Substitutions in a minibinder against an AbiEii/AbiGii family nucleotidyl transferase

The surface covered by the binder ran from a hydrophobic patch, across helices and loops presenting a tryptophan and several polar side chains, to a leucine-rich C-terminal helix. It belonged to a nucleotidyl transferase of the AbiEii/AbiGii toxin family from Pseudomonadota. All structures, and all verdicts on whether binding rose, fell or held, came from computation and not from measurement.

Target sequence: MSDFSKIDIVTIAAIVAEHLQQHGIEVVLVGGLAVEIYTHNLYLTKDIDMVNTNYQPARKLTHAMAQLDFHKQGRVYVNASTDITVEFPSAPLSVGDEIIKQTTVAKVGGGRIPILKAEDVVKDRLAAFIHWQDRQSLIQATAILLQHNLKPMTFQAFCIKEGTDKDFQLLESLHTHAMEHQLNTMEELEAELTQLLLNQL

Starting binder, 84 residues: QGPSKYGVDLGESSLRFGPPVDRLIRESPRLKALHAELRAVHERYKALVRQGPDAEVLALYAASGEESGAIILDIYIEAKRLQQ

Predicted structure:
Amino acid sequence: MSDFSKIDIVTIAAIVAEHLQQHGIEVVLVGGLAVEIYTHNLYLTKDIDMVNTNYQPARKLTHAMAQLDFHKQGRVYVNASTDITVEFPSAPLSVGDEIIKQTTVAKVGGGRIPILKAEDVVKDRLAAFIHWQDRQSLIQATAILLQHNLKPMTFQAFCIKEGTDKDFQLLESLHTHAMEHQLNTMEELEAELTQLLLNQL
Amino acid sequence: QGPSKYGVDLGESSLRFGPPVDRLIRESPRLKALHAELRAVHERYKALVRQGPDAEVLALYAASGEESGAIILDIYIEAKRLQQ
Repeated sequence: MSDFSKIDIVTIAAIVAEHLQQHGIEVVLVGGLAVEIYTHNLYLTKDIDMVNTNYQPARKLTHAMAQLDFHKQGRVYVNASTDITVEFPSAPLSVGDEIIKQTTVAKVGGGRIPILKAEDVVKDRLAAFIHWQDRQSLIQATAILLQHNLKPMTFQAFCIKEGTDKDFQLLESLHTHAMEHQLNTMEELEAELTQLLLNQL
Repeated sequence: QGPSKYGVDLGESSLRFGPPVDRLIRESPRLKALHAELRAVHERYKALVRQGPDAEVLALYAASGEESGAIILDIYIEAKRLQQ
């Protein structure tokens, strides 16, 4: 039995990704753990999301995961030694209506995890804000911009395509204020976003 | 494609509004009711994702997002009224 009881989520993700690769299953890290990595742990999660990008059959995936004592419970894989879960969202790898053909690798604890580029994680979180009004997703997108010195202008076309220019203007305003006041925590960004949204009334 | 934009799970963090709005939610019966409505929309969506085929979930995602957005707007409107 594999024991993950004292192993952090990023190391678990690296172990899973490497194990799957050794079994001919290519995966790309997405979702909340990708946000955690790109925000340098400002955002935290207990869920690992990976897309099976070479379309290997579910039977093969389940067999490989069972070798790590991760067993399917509903849509997620669980291991008795940790509260960290693993899920495999459906292929193809996409953000909004865009098919993602180019990814990168995160270097973590001496391991390597195939992962969405920072820009594509930002797009994914912007889509969540635009379509669900999930304010945490906008805060997460802004945190990635700050941590990786990315400019809001890069995402204007995406915001307009998925929603409206008002969505872009909000991202730009939050980012501008965060830069001007050196805001760098999720709590600080949350407070500023609340103020911006109240002021639009 | 699937219903999630990779890990939008609508958990407890999606129900936070930050100060001063979170304080006002704790103090105002009107905001408590709106906040409970928002939680109910989130729980309904999560339950449907677990049950439905992917194509139907996309339609429910759009409808649930519109409902969620309307409630969120009402929360901000009431919070601003209470500050005045």

The binder consisted of a long N-terminal loop followed by three helices. Each mutant was made from the working design, the best sequence up to that point, and compared with it. A substitution was carried forward only where stated.

1. The substitution p.Phe17Lys changed a residue of the binder's long loop that lay against target Arg135 and made a backbone hydrogen bond to target Thr194. The result was a large predicted loss. The mutant could not be placed reliably on the target. Lysine removed an aromatic surface and put a positive charge near an arginine, and either change could have unsettled the loop.

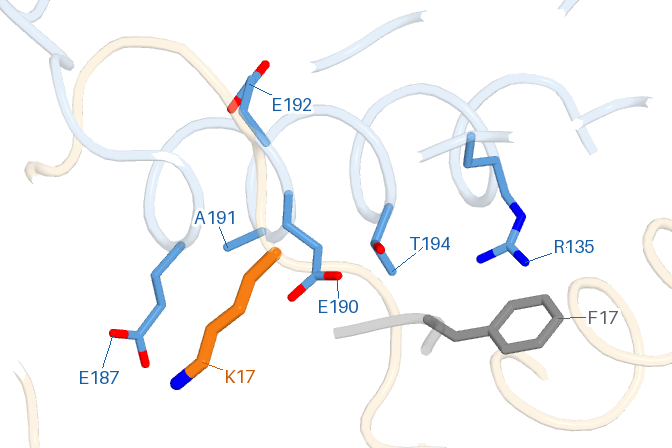
The p.Phe17Lys site overlaid on the earlier pose, with the old side chain gray, the new one orange, and target residues including Arg135, Glu190 and Thr194 blue. The close-ups each come from a single predicted structure, whose polar contacts are dashed; the text goes by what most predictions agree on, which may be fewer bonds.

2. In binder helix 2, p.His42Thr replaced a histidine that rested on target Trp132. The mutant was a better predicted binder and became the working design. Thr42 had no consistent contact with the target, but the long loop rearranged: binder Pro3 and Ser4 met Trp132, and binder Pro19 reached target Ala191. Binder Leu10 left Trp132, and Tyr6 and Val8 also gave up contacts. The smaller side chain may have let the loop settle more favorably around the tryptophan.

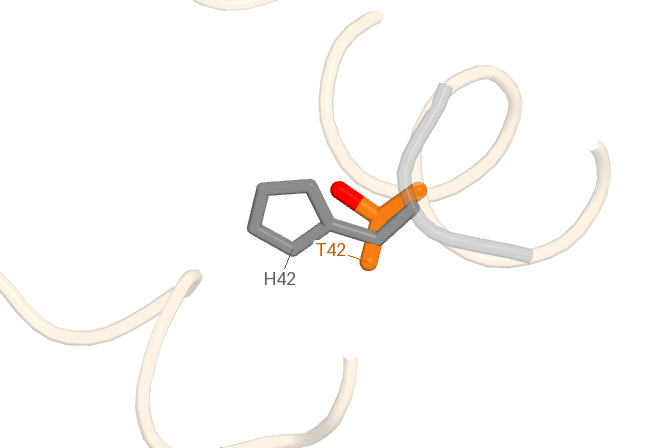
The p.His42Thr site, with no target residue near enough to be drawn.

3. Binder Pro19, which sat against target Ala191 just before helix 1, was changed by p.Pro19Leu. This was expected to reduce affinity sharply, and no dependable bound arrangement emerged. Proline restricts the backbone, so a larger, more flexible leucine may have spoiled the shape of the approach to helix 1.

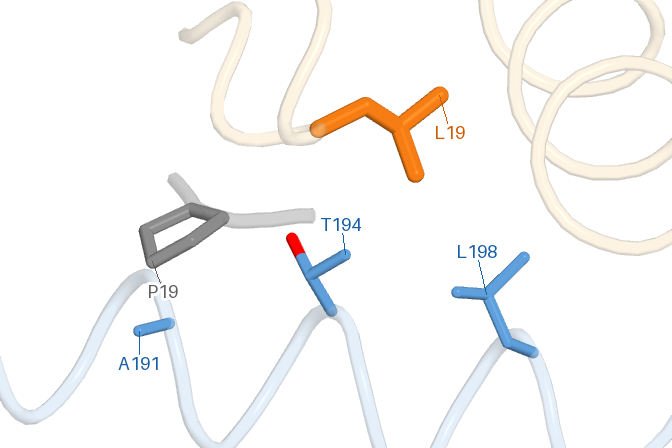
The p.Pro19Leu site overlaid on the earlier pose, beside target Ala191, Thr194 and Leu198.

4. In binder helix 1, p.Val21Ser altered a side chain in contact with target Thr194. The mutant was a much poorer predicted binder, and its position on the target was uncertain. Small, polar serine probably could not supply the nonpolar surface that valine offered to the target's C-terminal helix.

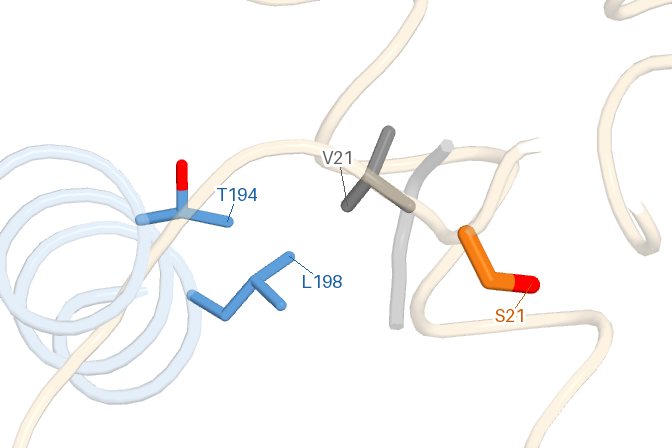
The p.Val21Ser site overlaid on the earlier pose, beside target Thr194 and Leu198.

5. The loop substitution p.Ser14Gln fell on a binder residue whose backbone hydrogen-bonded to target Arg135. Predicted binding was essentially unchanged. Gln14 kept that bond and added one to target Asp134, while binder Pro3 and Ser4 lost contacts with target Trp132 and Arg125, respectively. The gains and losses may have offset one another.

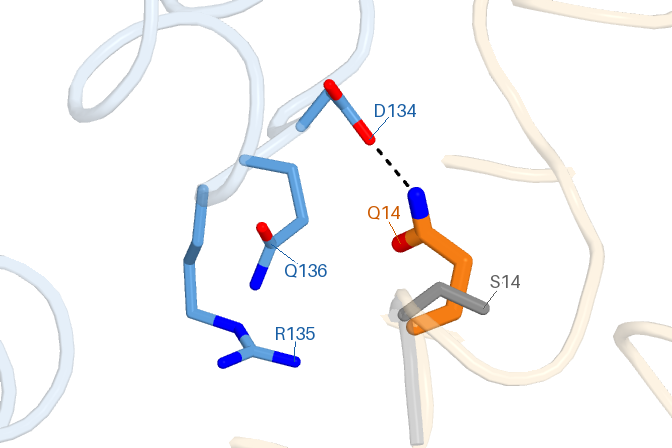
The p.Ser14Gln site with target Asp134, Arg135 and Gln136.

6. Near the end of binder helix 3, p.Gln83Glu put a negative charge on a residue that only grazed target Leu198. The mutant was a comparable predicted binder. Glu83 stayed just as peripheral, which probably explained the tolerance, and new contacts between binder Lys80 and target Leu201 brought no evident benefit.

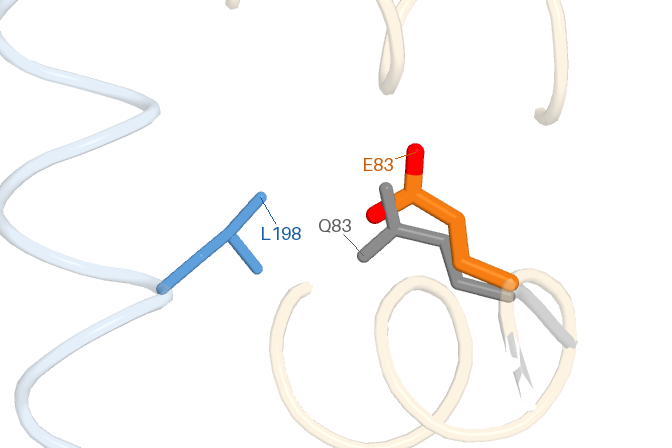
The p.Gln83Glu site with target Leu198.

7. With p.Ser14Lys, a positive charge entered the binder loop where the backbone bonded to target Arg135. Affinity was expected to stay about level. Lys14 preserved the bond and formed a salt bridge with target Asp134, although binder Gly7 and Pro20 lost contacts. Since neither glutamine nor lysine profited from reaching Asp134, this position seemed to contribute mainly through its backbone.

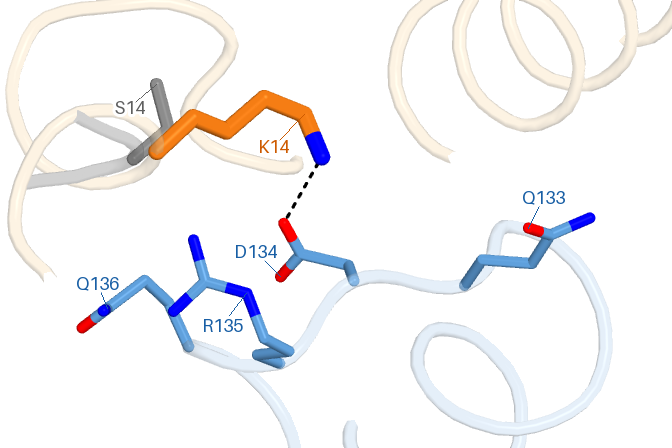
The p.Ser14Lys site with target Gln133, Asp134, Arg135 and Gln136.

8. At the binder's N-terminus, p.Gly2Arg replaced a glycine with a backbone hydrogen bond to target Glu162. Neither a gain nor a loss was predicted. Arg2 lacked that bond and merely brushed target Pro92, Gly96 and Asp97. Elsewhere, binder Tyr6 and Arg50 picked up contacts as Pro3 and Ser4 shed some. The chain end was probably mobile enough to accommodate a long side chain.

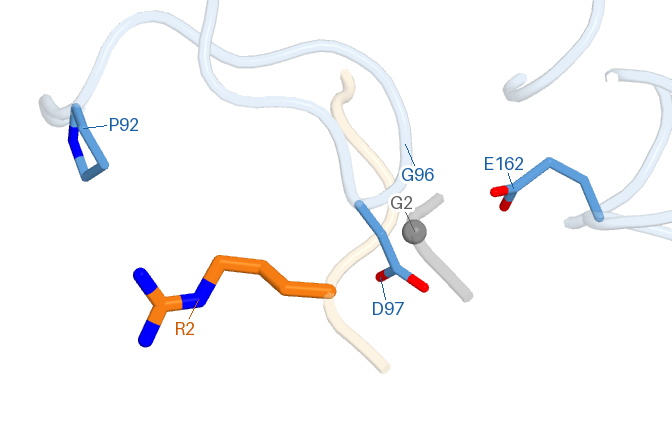
The p.Gly2Arg site with target Pro92, Gly96, Asp97 and Glu162.

9. In binder helix 3, p.Leu73Arg exchanged a leucine in marginal contact with target Leu201 for a charged residue. Predicted affinity held roughly steady. Arg73 found no lasting partner on the target, and binder Lys80 came to rest against target Leu198. The leucine had apparently contributed little to the interface.

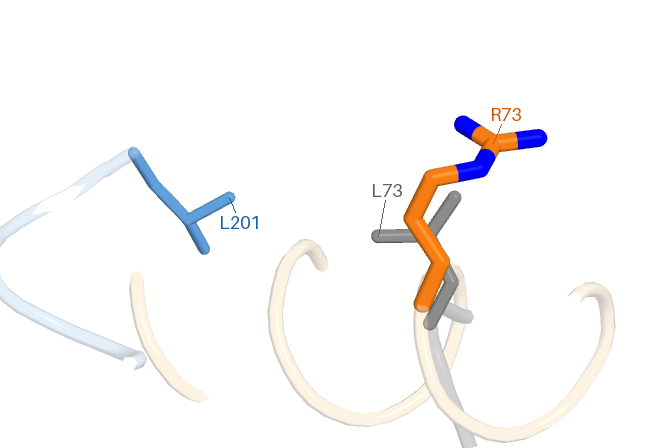
The p.Leu73Arg site with target Leu201.

10. Binder Arg50, in helix 2, shared a backbone-to-backbone hydrogen bond with target Arg75 before p.Arg50Phe. The mutant was a poorer predicted binder. Phe50 lay against target Arg75 and Glu87 without that bond, and binder Ser4 and Gly7 lost their hydrogen bonds to target Arg125, though binder Tyr6 gained one. The added packing seemingly did not make up for the polar contacts it displaced.

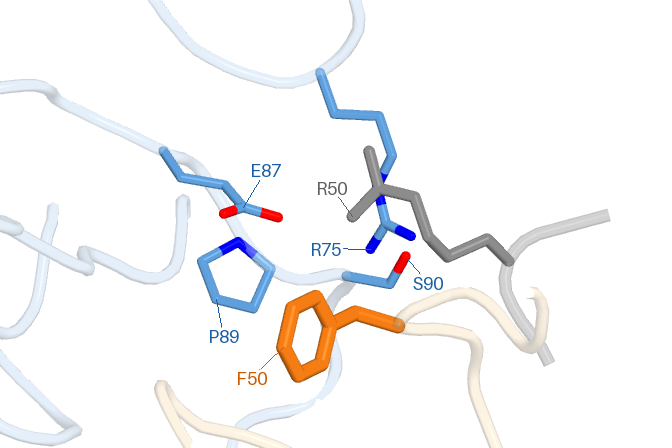
The p.Arg50Phe site with target Arg75, Glu87, Pro89 and Ser90.

11. In the binder's long loop, p.Val8Pro changed a residue lying against target Trp132 and Asp134. This gave a predicted gain, and the substitution joined Thr42 in the working design. Pro8 kept both partners. Binder Ser4 traded its packing against Trp132 for a backbone hydrogen bond, while binder Asp9 gained a backbone bond to Asp134 and contact with target Gln136. Proline probably held the loop in a shape suited to these bonds, outweighing contacts lost at binder Pro20 and Tyr76.

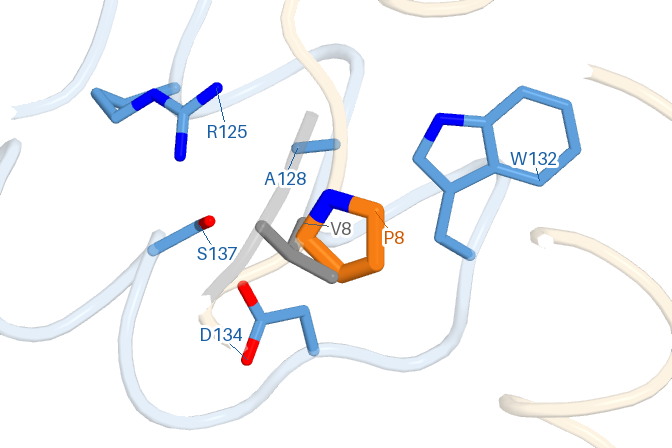
The p.Val8Pro site with target Arg125, Ala128, Trp132 and Asp134.

12. The substitution p.Phe17Arg replaced the binder phenylalanine that still leaned on target Arg135 and bonded through its backbone to target Thr194. A large loss was predicted, and no trustworthy complex was obtained. Arginine has a flat end group but fared like lysine, suggesting that the site needed an uncharged ring, disfavored positive charge, or both.

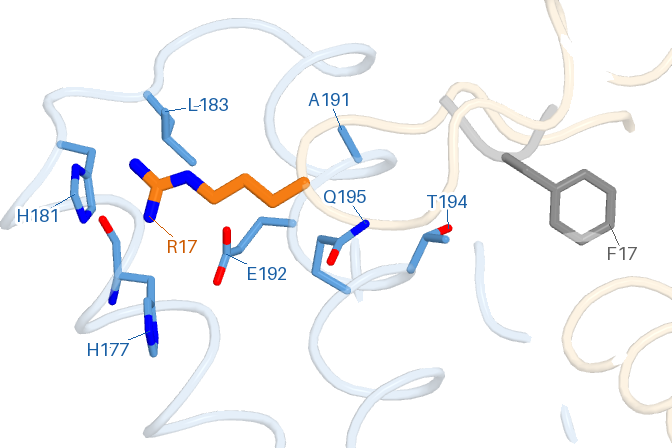
The p.Phe17Arg site overlaid on the earlier pose, with target residues including Ala191, Glu192, Thr194 and Gln195.

13. In the turn between binder helices 2 and 3, p.Gly52Gln added a side chain where glycine had lightly touched target Arg75. The mutant was a far poorer predicted binder. Gln52 made no persistent target contact, binder Arg50 moved close to the like-charged Arg75, and binder Pro3, Ser4 and Pro8 lost contacts with target Trp132. A side chain this long may have distorted the turn and shifted the binder as a whole.

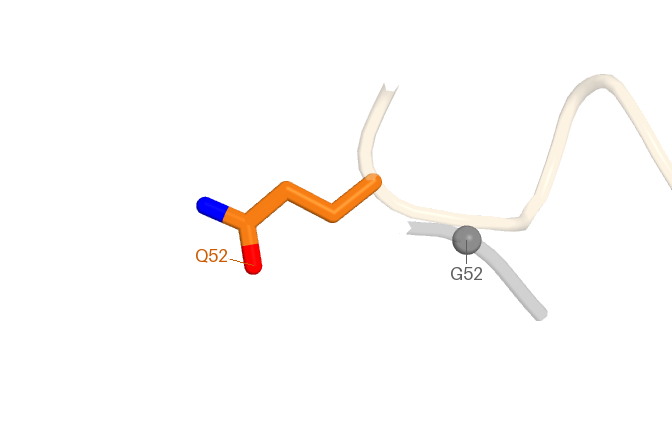
The p.Gly52Gln site, with no target residue near enough to be drawn.

14. In binder helix 2, p.Val49Trp enlarged a residue that only skimmed target Arg75. The change was expected to reduce affinity greatly. Trp49 reached target Trp132 and made a backbone hydrogen bond to Arg75. However, binder Arg50 lost its salt bridge with target Asp47 and its contact with target Val76, and binder Ser4 lost its bond to Trp132. The bulky ring probably made its contacts at its neighbors' expense.

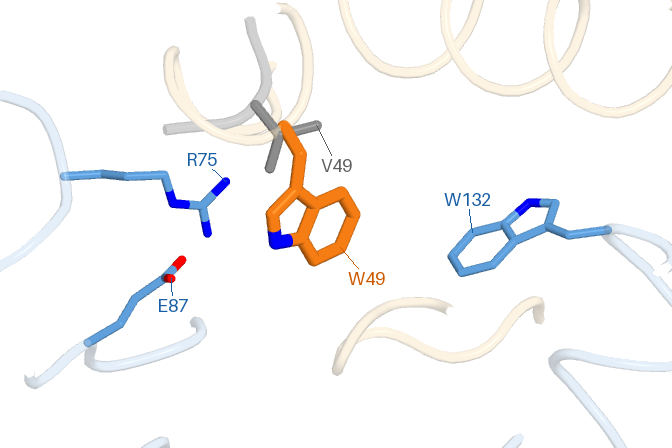
The p.Val49Trp site with target Arg75, Glu87 and Trp132.

15. The binder's first residue, changed by p.Gln1Met, had lain against target His131 and Glu162 and hydrogen-bonded to the Glu162 backbone. Predicted binding was preserved. Met1 instead made a backbone hydrogen bond to target Asp97, and binder Tyr76 regained contact with target Arg135. As at position 2, the tip of the chain appeared able to swap partners at little cost.

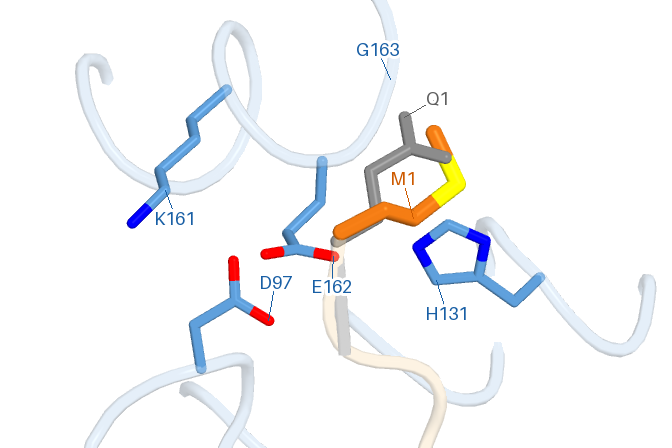
The p.Gln1Met site with target Asp97, His131 and Glu162.

16. In the long loop, p.Ser13Val replaced a binder serine that touched target Gln136 and bonded to it through the backbone. The outcome was a predicted loss. Val13 retained both interactions, but binder Asp9 lost its contacts with target Asp134 and Gln136, and the salt bridge from binder Arg50 to target Asp47 disappeared. The branched side chain may have crowded the loop near Asp9.

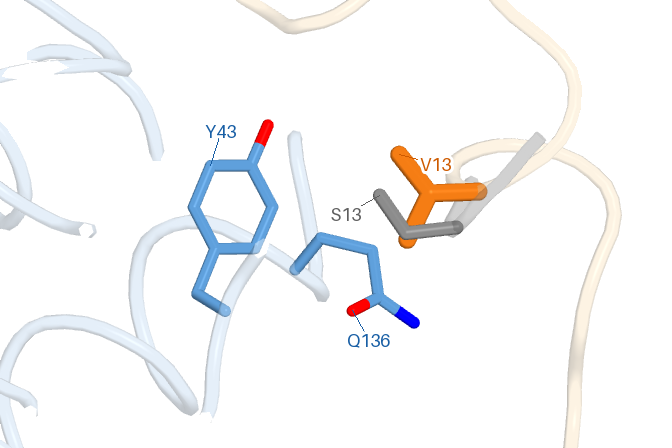
The p.Ser13Val site with target Tyr43 and Gln136.

17. In binder helix 3, p.Glu66Asp shortened an acidic side chain that had only a glancing contact with target Gln133. A large predicted loss followed. Asp66 did not engage the target consistently. Binder Pro3 and Ser4 lost contacts with target Trp132, and binder Asp9 lost its hydrogen bond to target Tyr43, although Ser4 and Tyr6 gained other contacts. The local contacts did not explain so large an effect; aspartate's weaker tendency to form helices may have contributed.

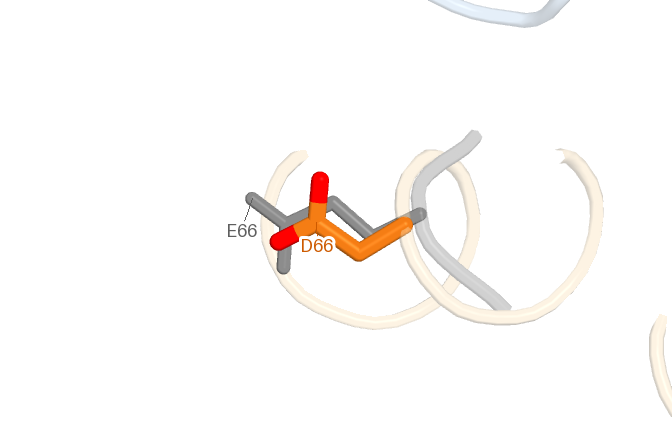
The p.Glu66Asp site, with no target residue near enough to be drawn.

18. The substitution p.Gly52Ala added a methyl group to the binder turn where glycine lay at the fringe of target Arg75. It was expected to enhance affinity and was carried forward. Ala52 made a backbone hydrogen bond to Arg75, with no contact changes elsewhere. Alanine may have steadied the turn while staying small enough to avoid the disturbance seen with glutamine.

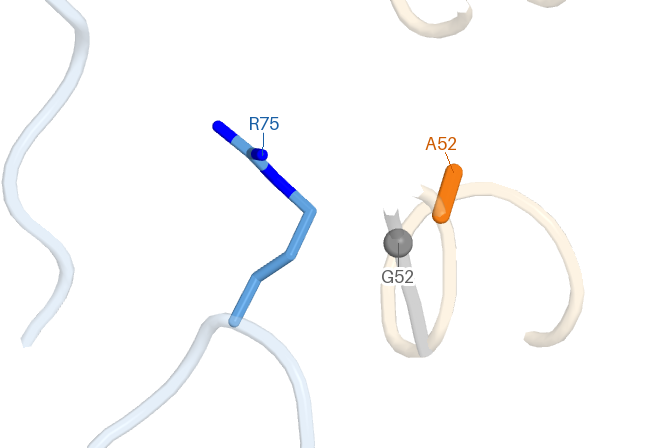
The p.Gly52Ala site with target Arg75.

The best design combined p.His42Thr, p.Val8Pro and p.Gly52Ala. It was a far better predicted binder than the start, and its interface was modelled with confidence.

Final sequence: QGPSKYGPDLGESSLRFGPPVDRLIRESPRLKALHAELRAVTERYKALVRQAPDAEVLALYAASGEESGAIILDIYIEAKRLQQ

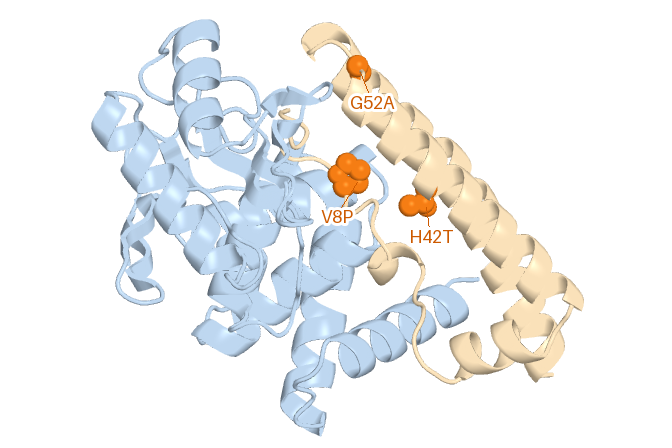
The whole final complex, with the target pale blue, the binder pale orange, and the side chains of binder Pro8, Thr42 and Ala52 as orange spheres.

The predictions favored a binder whose long loop lay in a well-defined shape along the target. That meant proline at binder positions 8 and 19, a small serine at 13, aromatic Phe17 against target Arg135, and nonpolar Val21 against target Thr194. Target Trp132 was a hub, surrounded by binder Pro3, Pro8, Leu58, Tyr61 and Ala62, and position 42 did better with a compact threonine that stayed clear of it. Beside target Arg75, the favored residues were binder Arg50 and a small Ala52, both bonding through the backbone. Binder Tyr6 covered target Val30, Val51 and Pro89, and binder Tyr76 covered target Leu197 and Leu198, although neither tyrosine was varied.

The predictions disfavored positive charge at binder position 17, leucine at 19, serine at 21, valine at 13, large aromatics at 49 or 50, glutamine at 52 and aspartate at 66. Positions 1, 2, 14, 73 and 83 tolerated the substitutions tried without benefit. Overall, predicted binding improved with compact residues that seemed to help position the backbone, whereas larger side chains that added direct contacts brought no gain.